The target was the anti-sigma factor antagonist of Streptosporangium.

Target sequence: MRDGAVSHFSVSVTDYRGCSVIALDGELDALSVPLLQQVLGDALARGRTHLVIDVAKLTFCDSTGIWVLAEGHQRAAAAGGRLTLAYVHGVLKRLLEVIRQAGVLPLDVEFITTLEW

Starting nanobody, numbered sequentially along the chain: QVQLVESGGGMVQPGGSLRLSCAASGFTFSDYWMSWVRRAPGKGPEWVSTIAEDGDRTSYADSVKGRFTISRDNAKNTLYLQMNSLKPEDTALYYCTALSFTFDDDYLDYRYYWGQGTQVTVSS

All structures and outcomes described here came from computation, and only experiments could confirm them.

The first step put methionine in place of Tyr110, a residue in the nanobody's CDR3 loop that rested on the target's Val98. Predicted binding was essentially unchanged, so the starting design remained the reference, the best design so far and the basis for the next swap. Methionine also lay against Val98, suggesting that this contact did not require an aromatic ring.

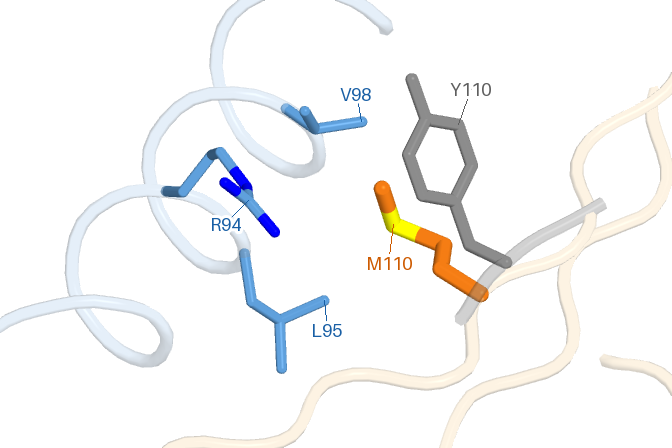
Methionine (orange) in place of Tyr110 (gray), with the target's Arg94, Leu95 and Val98 in blue. Only one of the repeated predictions is pictured each time, with dashes for its possible hydrogen bonds; the description keeps to bonds found in a majority of the models.

Next came tryptophan in place of Ser59 in CDR2, where the serine touched the target's Trp67 and hydrogen-bonded to its Gln74. The variant was a poorer predicted binder and was set aside. It could not be placed on the target with confidence, leaving excess bulk as only a possible explanation.

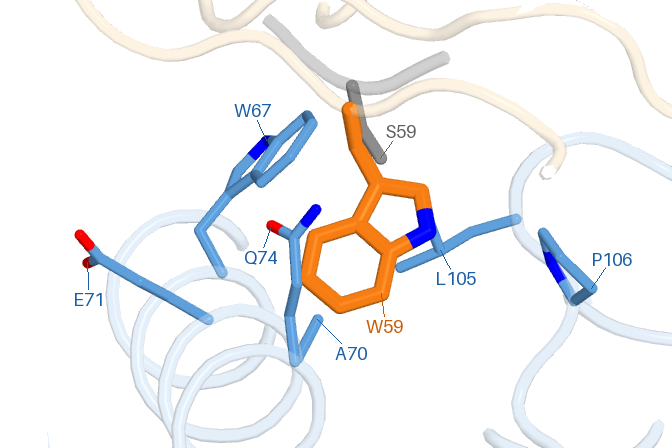
Tryptophan in place of Ser59, near the target's Trp67, Glu71 and Gln74.

The third step introduced aspartate in place of Ser35, a CDR1 residue lying against the target's Val104. The modelled interface was about as good as before, and the reference stood. Aspartate kept the Val104 contact, and its charge brought no evident benefit.

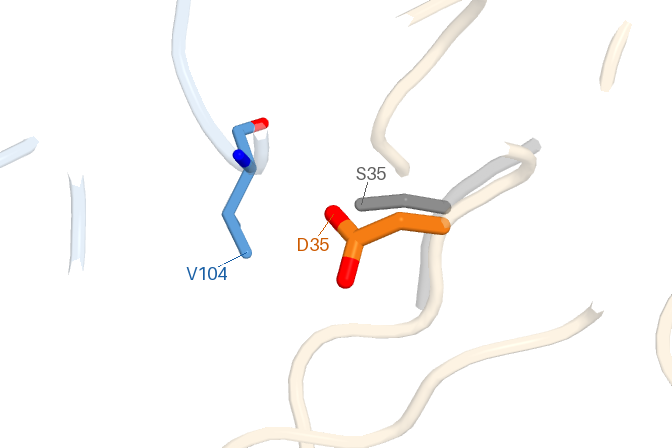
Aspartate in place of Ser35, beside the target's Val104.

Glutamate was then tried in place of Tyr110, the CDR3 neighbor of the target's Val98. This design was predicted to bind more tightly and became the reference. Glutamate touched Val98 just as tyrosine and methionine had, so contacts alone did not explain the gain. Its negative charge may have complemented the target's nearby Arg94, although no salt bridge appeared.

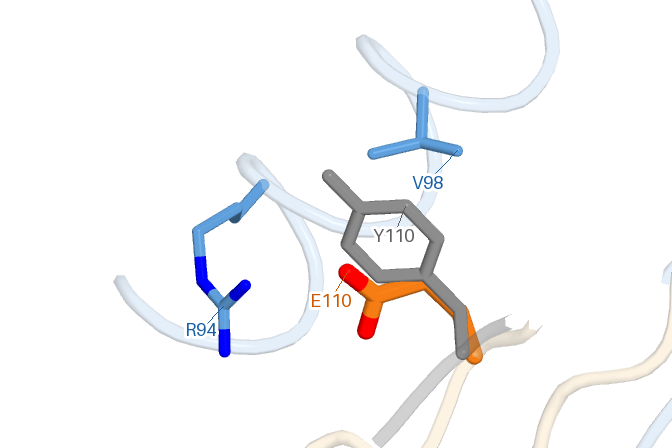
Glutamate in place of Tyr110, with the target's Arg94 and Val98.

The fifth step put leucine in place of Arg57 in CDR2. The arginine lay against the target's Trp67 and formed a salt bridge with its Glu71. The modelled interface deteriorated, and the swap was dropped. Leucine still reached Trp67 but could not pair with Glu71, which probably accounted for the loss.

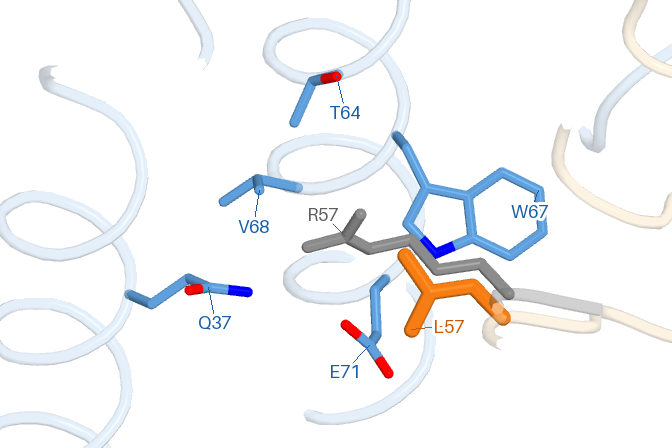
Leucine in place of Arg57, near the target's Trp67 and Glu71.

In CDR3, asparagine was tested in place of Leu108, which sat against Arg94 and Leu95 on a target helix. By the model, the variant was far less likely to bind, and it was discarded. No reliable arrangement of the complex emerged. A short polar amide was presumably a poor substitute for leucine against Leu95 and the hydrocarbon stem of Arg94.

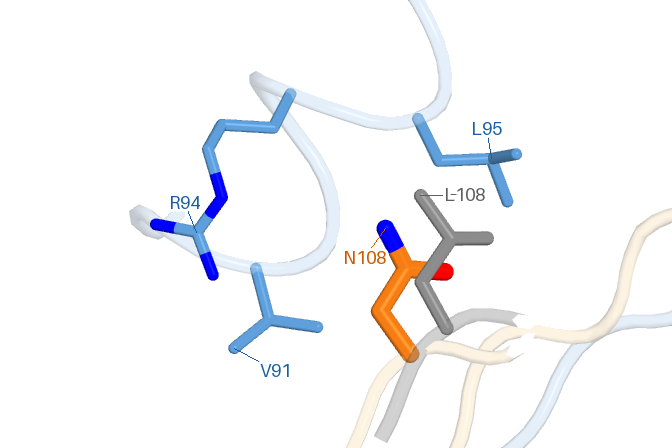
Asparagine in place of Leu108, with the target's Val91, Arg94 and Leu95.

The seventh step placed asparagine at the position of Glu53, a CDR2 residue hydrogen-bonded to the target's Ser63. This design was predicted to bind more weakly and was not kept. Asparagine preserved the bond, but elsewhere the nanobody's Ser35 and Trp47 lost contact with the target's Val104 and Leu105, respectively, and its Tyr112 lost a hydrogen bond to the target backbone. Reaching Ser63 with a shorter side chain may have shifted the nanobody's seating.

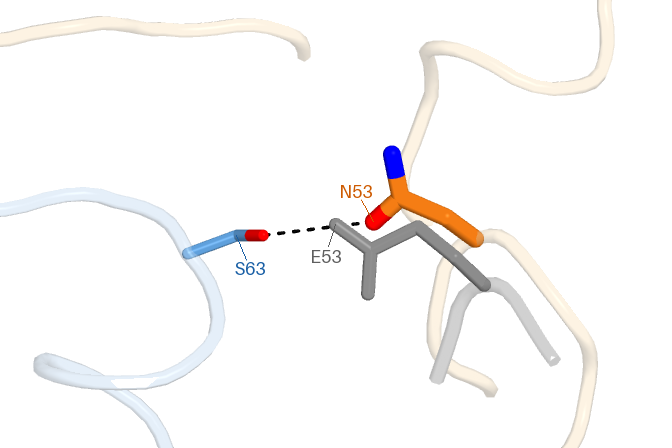
Asparagine in place of Glu53, beside the target's Ser63.

Asparagine was also tried in place of Phe101, whose ring extended from CDR3 onto the target's Ser63 and Leu95. The swap was computed to be strongly unfavorable and was rejected. The variant's position on the target was uncertain, but losing a broad nonpolar surface between these helical residues was a plausible cause.

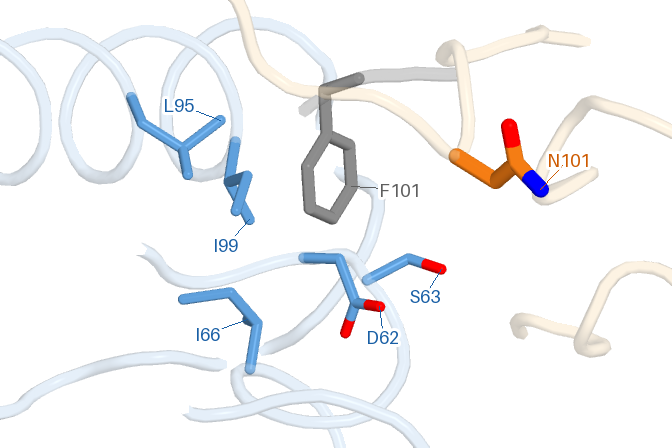
Asparagine in place of Phe101, among the target's Ser63, Ile66, Leu95 and Ile99.

The ninth step put tryptophan in place of Ser59, now in the design carrying Glu110, where the serine still contacted the target's Trp67 and Gln74. The result was a much poorer predicted binder, and serine stayed. Tryptophan lay against the target's Trp67 and Glu71 without the hydrogen bond to Gln74, while the nanobody's Tyr112 lost its hold on the target's Ala102 and Val104. Making room for the large ring may have disturbed distant contacts.

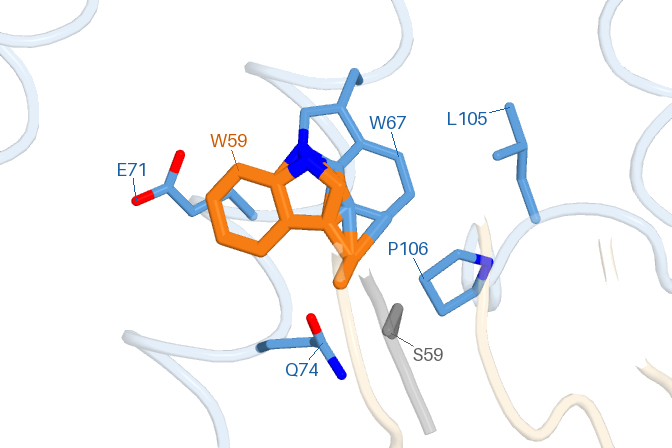
Tryptophan in place of Ser59, with the target's Trp67, Glu71, Gln74, Leu105 and Pro106.

Methionine followed in place of Phe103, a CDR3 residue touching the target's Phe60, Cys61, Val91 and Leu95. The computed effect was neutral, leaving the reference as it was. Methionine kept those partners, reached the target's Leu92 and formed a backbone-to-backbone hydrogen bond with Cys61. A flexible nonpolar chain apparently served about as well as the ring.

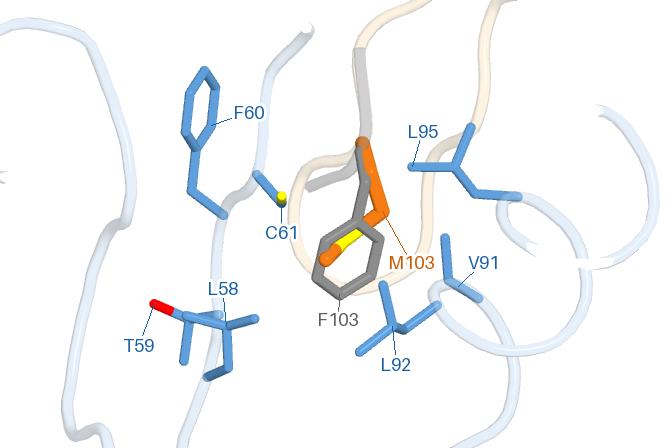
Methionine in place of Phe103, with the target's Phe60, Cys61, Val91, Leu92 and Leu95.

The eleventh step tried leucine in place of Phe103, against the same largely hydrophobic patch. By the model, binding was about equally likely, and the swap was not adopted. Leucine touched the target's Cys61, Val91, Leu92 and Leu95 and made the same backbone bond, but missed Phe60. Elsewhere, hydrogen bonds to the target's Val104 backbone disappeared and another formed to its Leu105, so gains and losses may have cancelled.

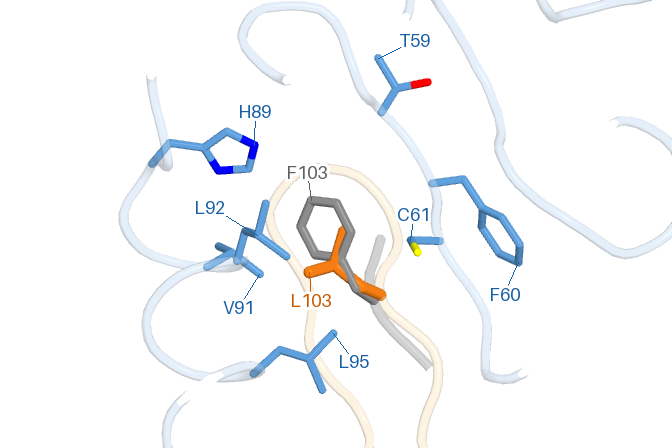
Leucine in place of Phe103, near the target's Phe60, Cys61, Val91, Leu92 and Leu95.

Isoleucine was next put in place of Ser59, the CDR2 partner of the target's Trp67 and Gln74. Predicted binding held level, and the reference was retained. Isoleucine spread over the target's Trp67, Ala70, Glu71 and Gln74, perhaps making up for the lost hydrogen bond. The site seemed to tolerate a medium-sized side chain more readily than tryptophan.

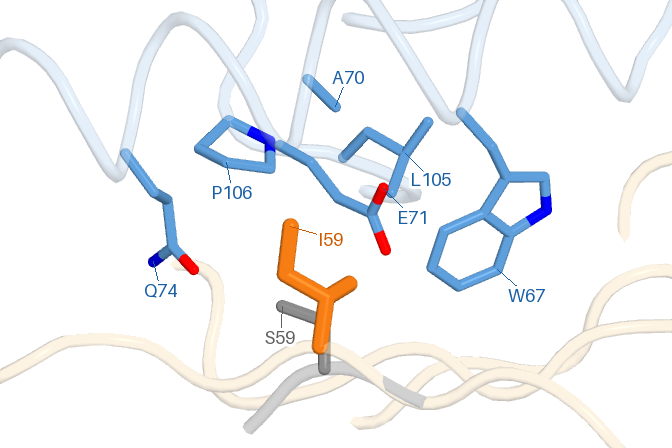
Isoleucine in place of Ser59, with the target's Trp67, Ala70, Glu71 and Gln74.

The thirteenth step introduced glutamine in place of Phe103, whose ring met the target's Phe60, Cys61, Val91 and Leu95. The modelled interface improved, and this design, carrying Gln103 and Glu110, became the reference. Glutamine touched only Phe60 and Val91, while the nanobody's Leu108 gained contact with Val91. These contacts did not readily explain the result. Since neither methionine nor leucine had helped, the site may have been partly exposed and suited to a polar tip.

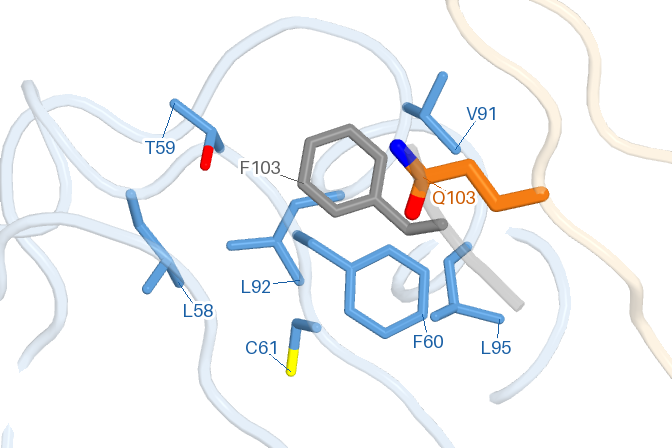
Glutamine in place of Phe103, with the target's Phe60, Cys61, Val91 and Leu95.

Isoleucine was then tested in place of Arg57, which joined CDR2 to the target's Trp67 and Glu71. The variant was predicted to bind far more weakly and was discarded. It had no dependable binding geometry. Like leucine, isoleucine lacked arginine's reach and charge, supporting the inference that the salt bridge mattered.

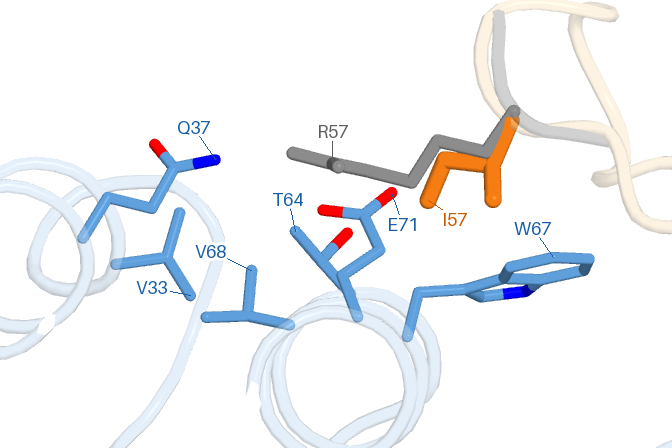
Isoleucine in place of Arg57, overlaid on the earlier design's pose near the target's Trp67 and Glu71.

The fifteenth step put aspartate in place of Tyr112. This CDR3 tyrosine rested on the target's Ala102 and Val104 and hydrogen-bonded to the Ala102 backbone. The modelled interface deteriorated sharply, so tyrosine was kept. New contacts could not be assigned reliably, but aspartate was probably too short to make the same bond and poorly suited to nonpolar neighbors.

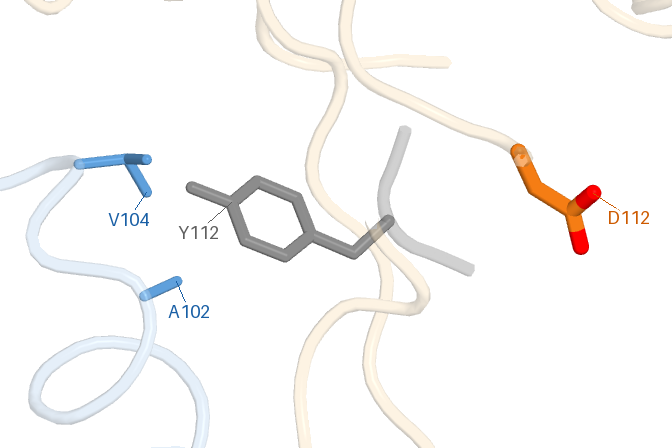
Aspartate in place of Tyr112, overlaid on the earlier design's pose beside the target's Ala102 and Val104.

Phenylalanine was introduced in place of the nanobody's Leu99, a CDR3 residue that only grazed the target's Val98 and Val104. The swap was computed to be favorable and joined Gln103 and Glu110 in the reference. The ring settled against the target's Val98, Ile99 and Val104. It probably filled hydrophobic space that leucine had left open, outweighing some packing lost by the nanobody's Ser35 and Trp47.

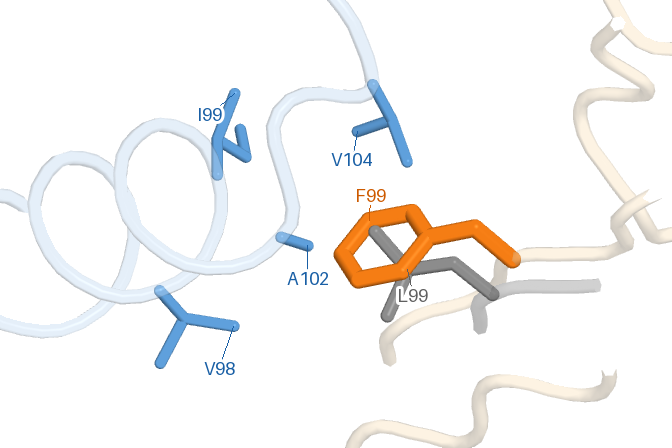
Phenylalanine in place of Leu99, with the target's Val98, Ile99, Ala102 and Val104.

The seventeenth step put glycine in place of Asp54, a CDR2 residue with no persistent target contact. Predicted binding scarcely moved, and aspartate remained. Glycine made no lasting contact either, consistent with a position outside the interface.

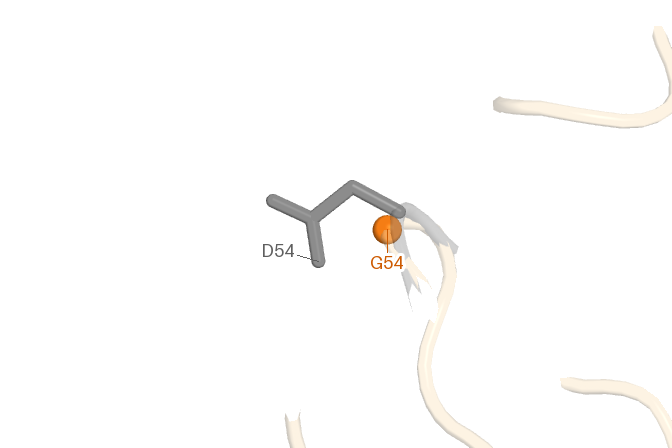
Glycine in place of Asp54, with no target residue close enough to be shown.

In CDR1, phenylalanine was tried in place of Trp33, which hydrogen-bonded to the target's Ser63 and lay against its Ser63, Ile66, Trp67, Ile99, Val104 and Leu105. The variant was a far poorer predicted binder and was rejected. Phenylalanine reached only Ser63 and Trp67 and made no hydrogen bond. The site appeared to need the breadth of the indole ring, and possibly its NH group too.

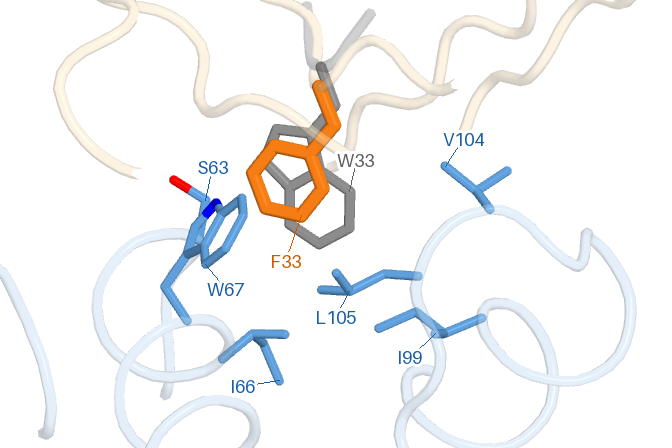
Phenylalanine in place of Trp33, among the target's Ser63, Ile66, Trp67, Ile99, Val104 and Leu105.

The best design overall was that of the sixteenth step, with phenylalanine in place of Leu99, glutamine in place of Phe103 and glutamate in place of Tyr110. Its interface was modelled with confidence, and it was a far better predicted binder than the starting nanobody.

Final sequence: QVQLVESGGGMVQPGGSLRLSCAASGFTFSDYWMSWVRRAPGKGPEWVSTIAEDGDRTSYADSVKGRFTISRDNAKNTLYLQMNSLKPEDTALYYCTAFSFTQDDDYLDERYYWGQGTQVTVSS

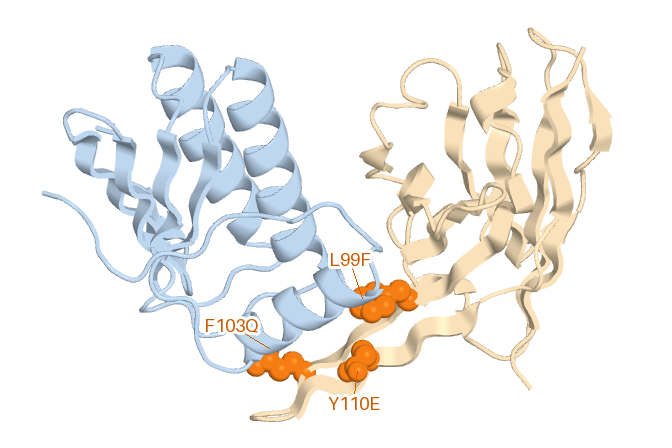
The final complex, with the target in pale blue, the nanobody in pale orange and the side chains of Phe99, Gln103 and Glu110 as orange spheres.

Taken together, the predictions favored a binder that covered the target's hydrophobic surface, around Ile66, Trp67, Leu95, Val98, Ile99 and Val104, with large nonpolar side chains. The nanobody's Trp33, Phe99, Phe101, Leu108 and Tyr112 served this role. Polar anchors accompanied them: a long positive side chain at position 57 for the target's Glu71, and glutamate rather than asparagine at 53 for its Ser63. The nanobody's Trp47 and Thr50 also hydrogen-bonded to the target's Val104 backbone, although neither was varied.

At binder positions 103 and 110, the predictions preferred glutamine and glutamate, respectively, to the aromatic and nonpolar alternatives, so more contact did not always mean a better design. Positions 35 and 54 were indifferent to the swaps tried. The changes to avoid, by the model, were a smaller ring at 33, an aliphatic residue at 57, tryptophan's bulk at 59, and short polar or charged side chains at 101, 108 and 112.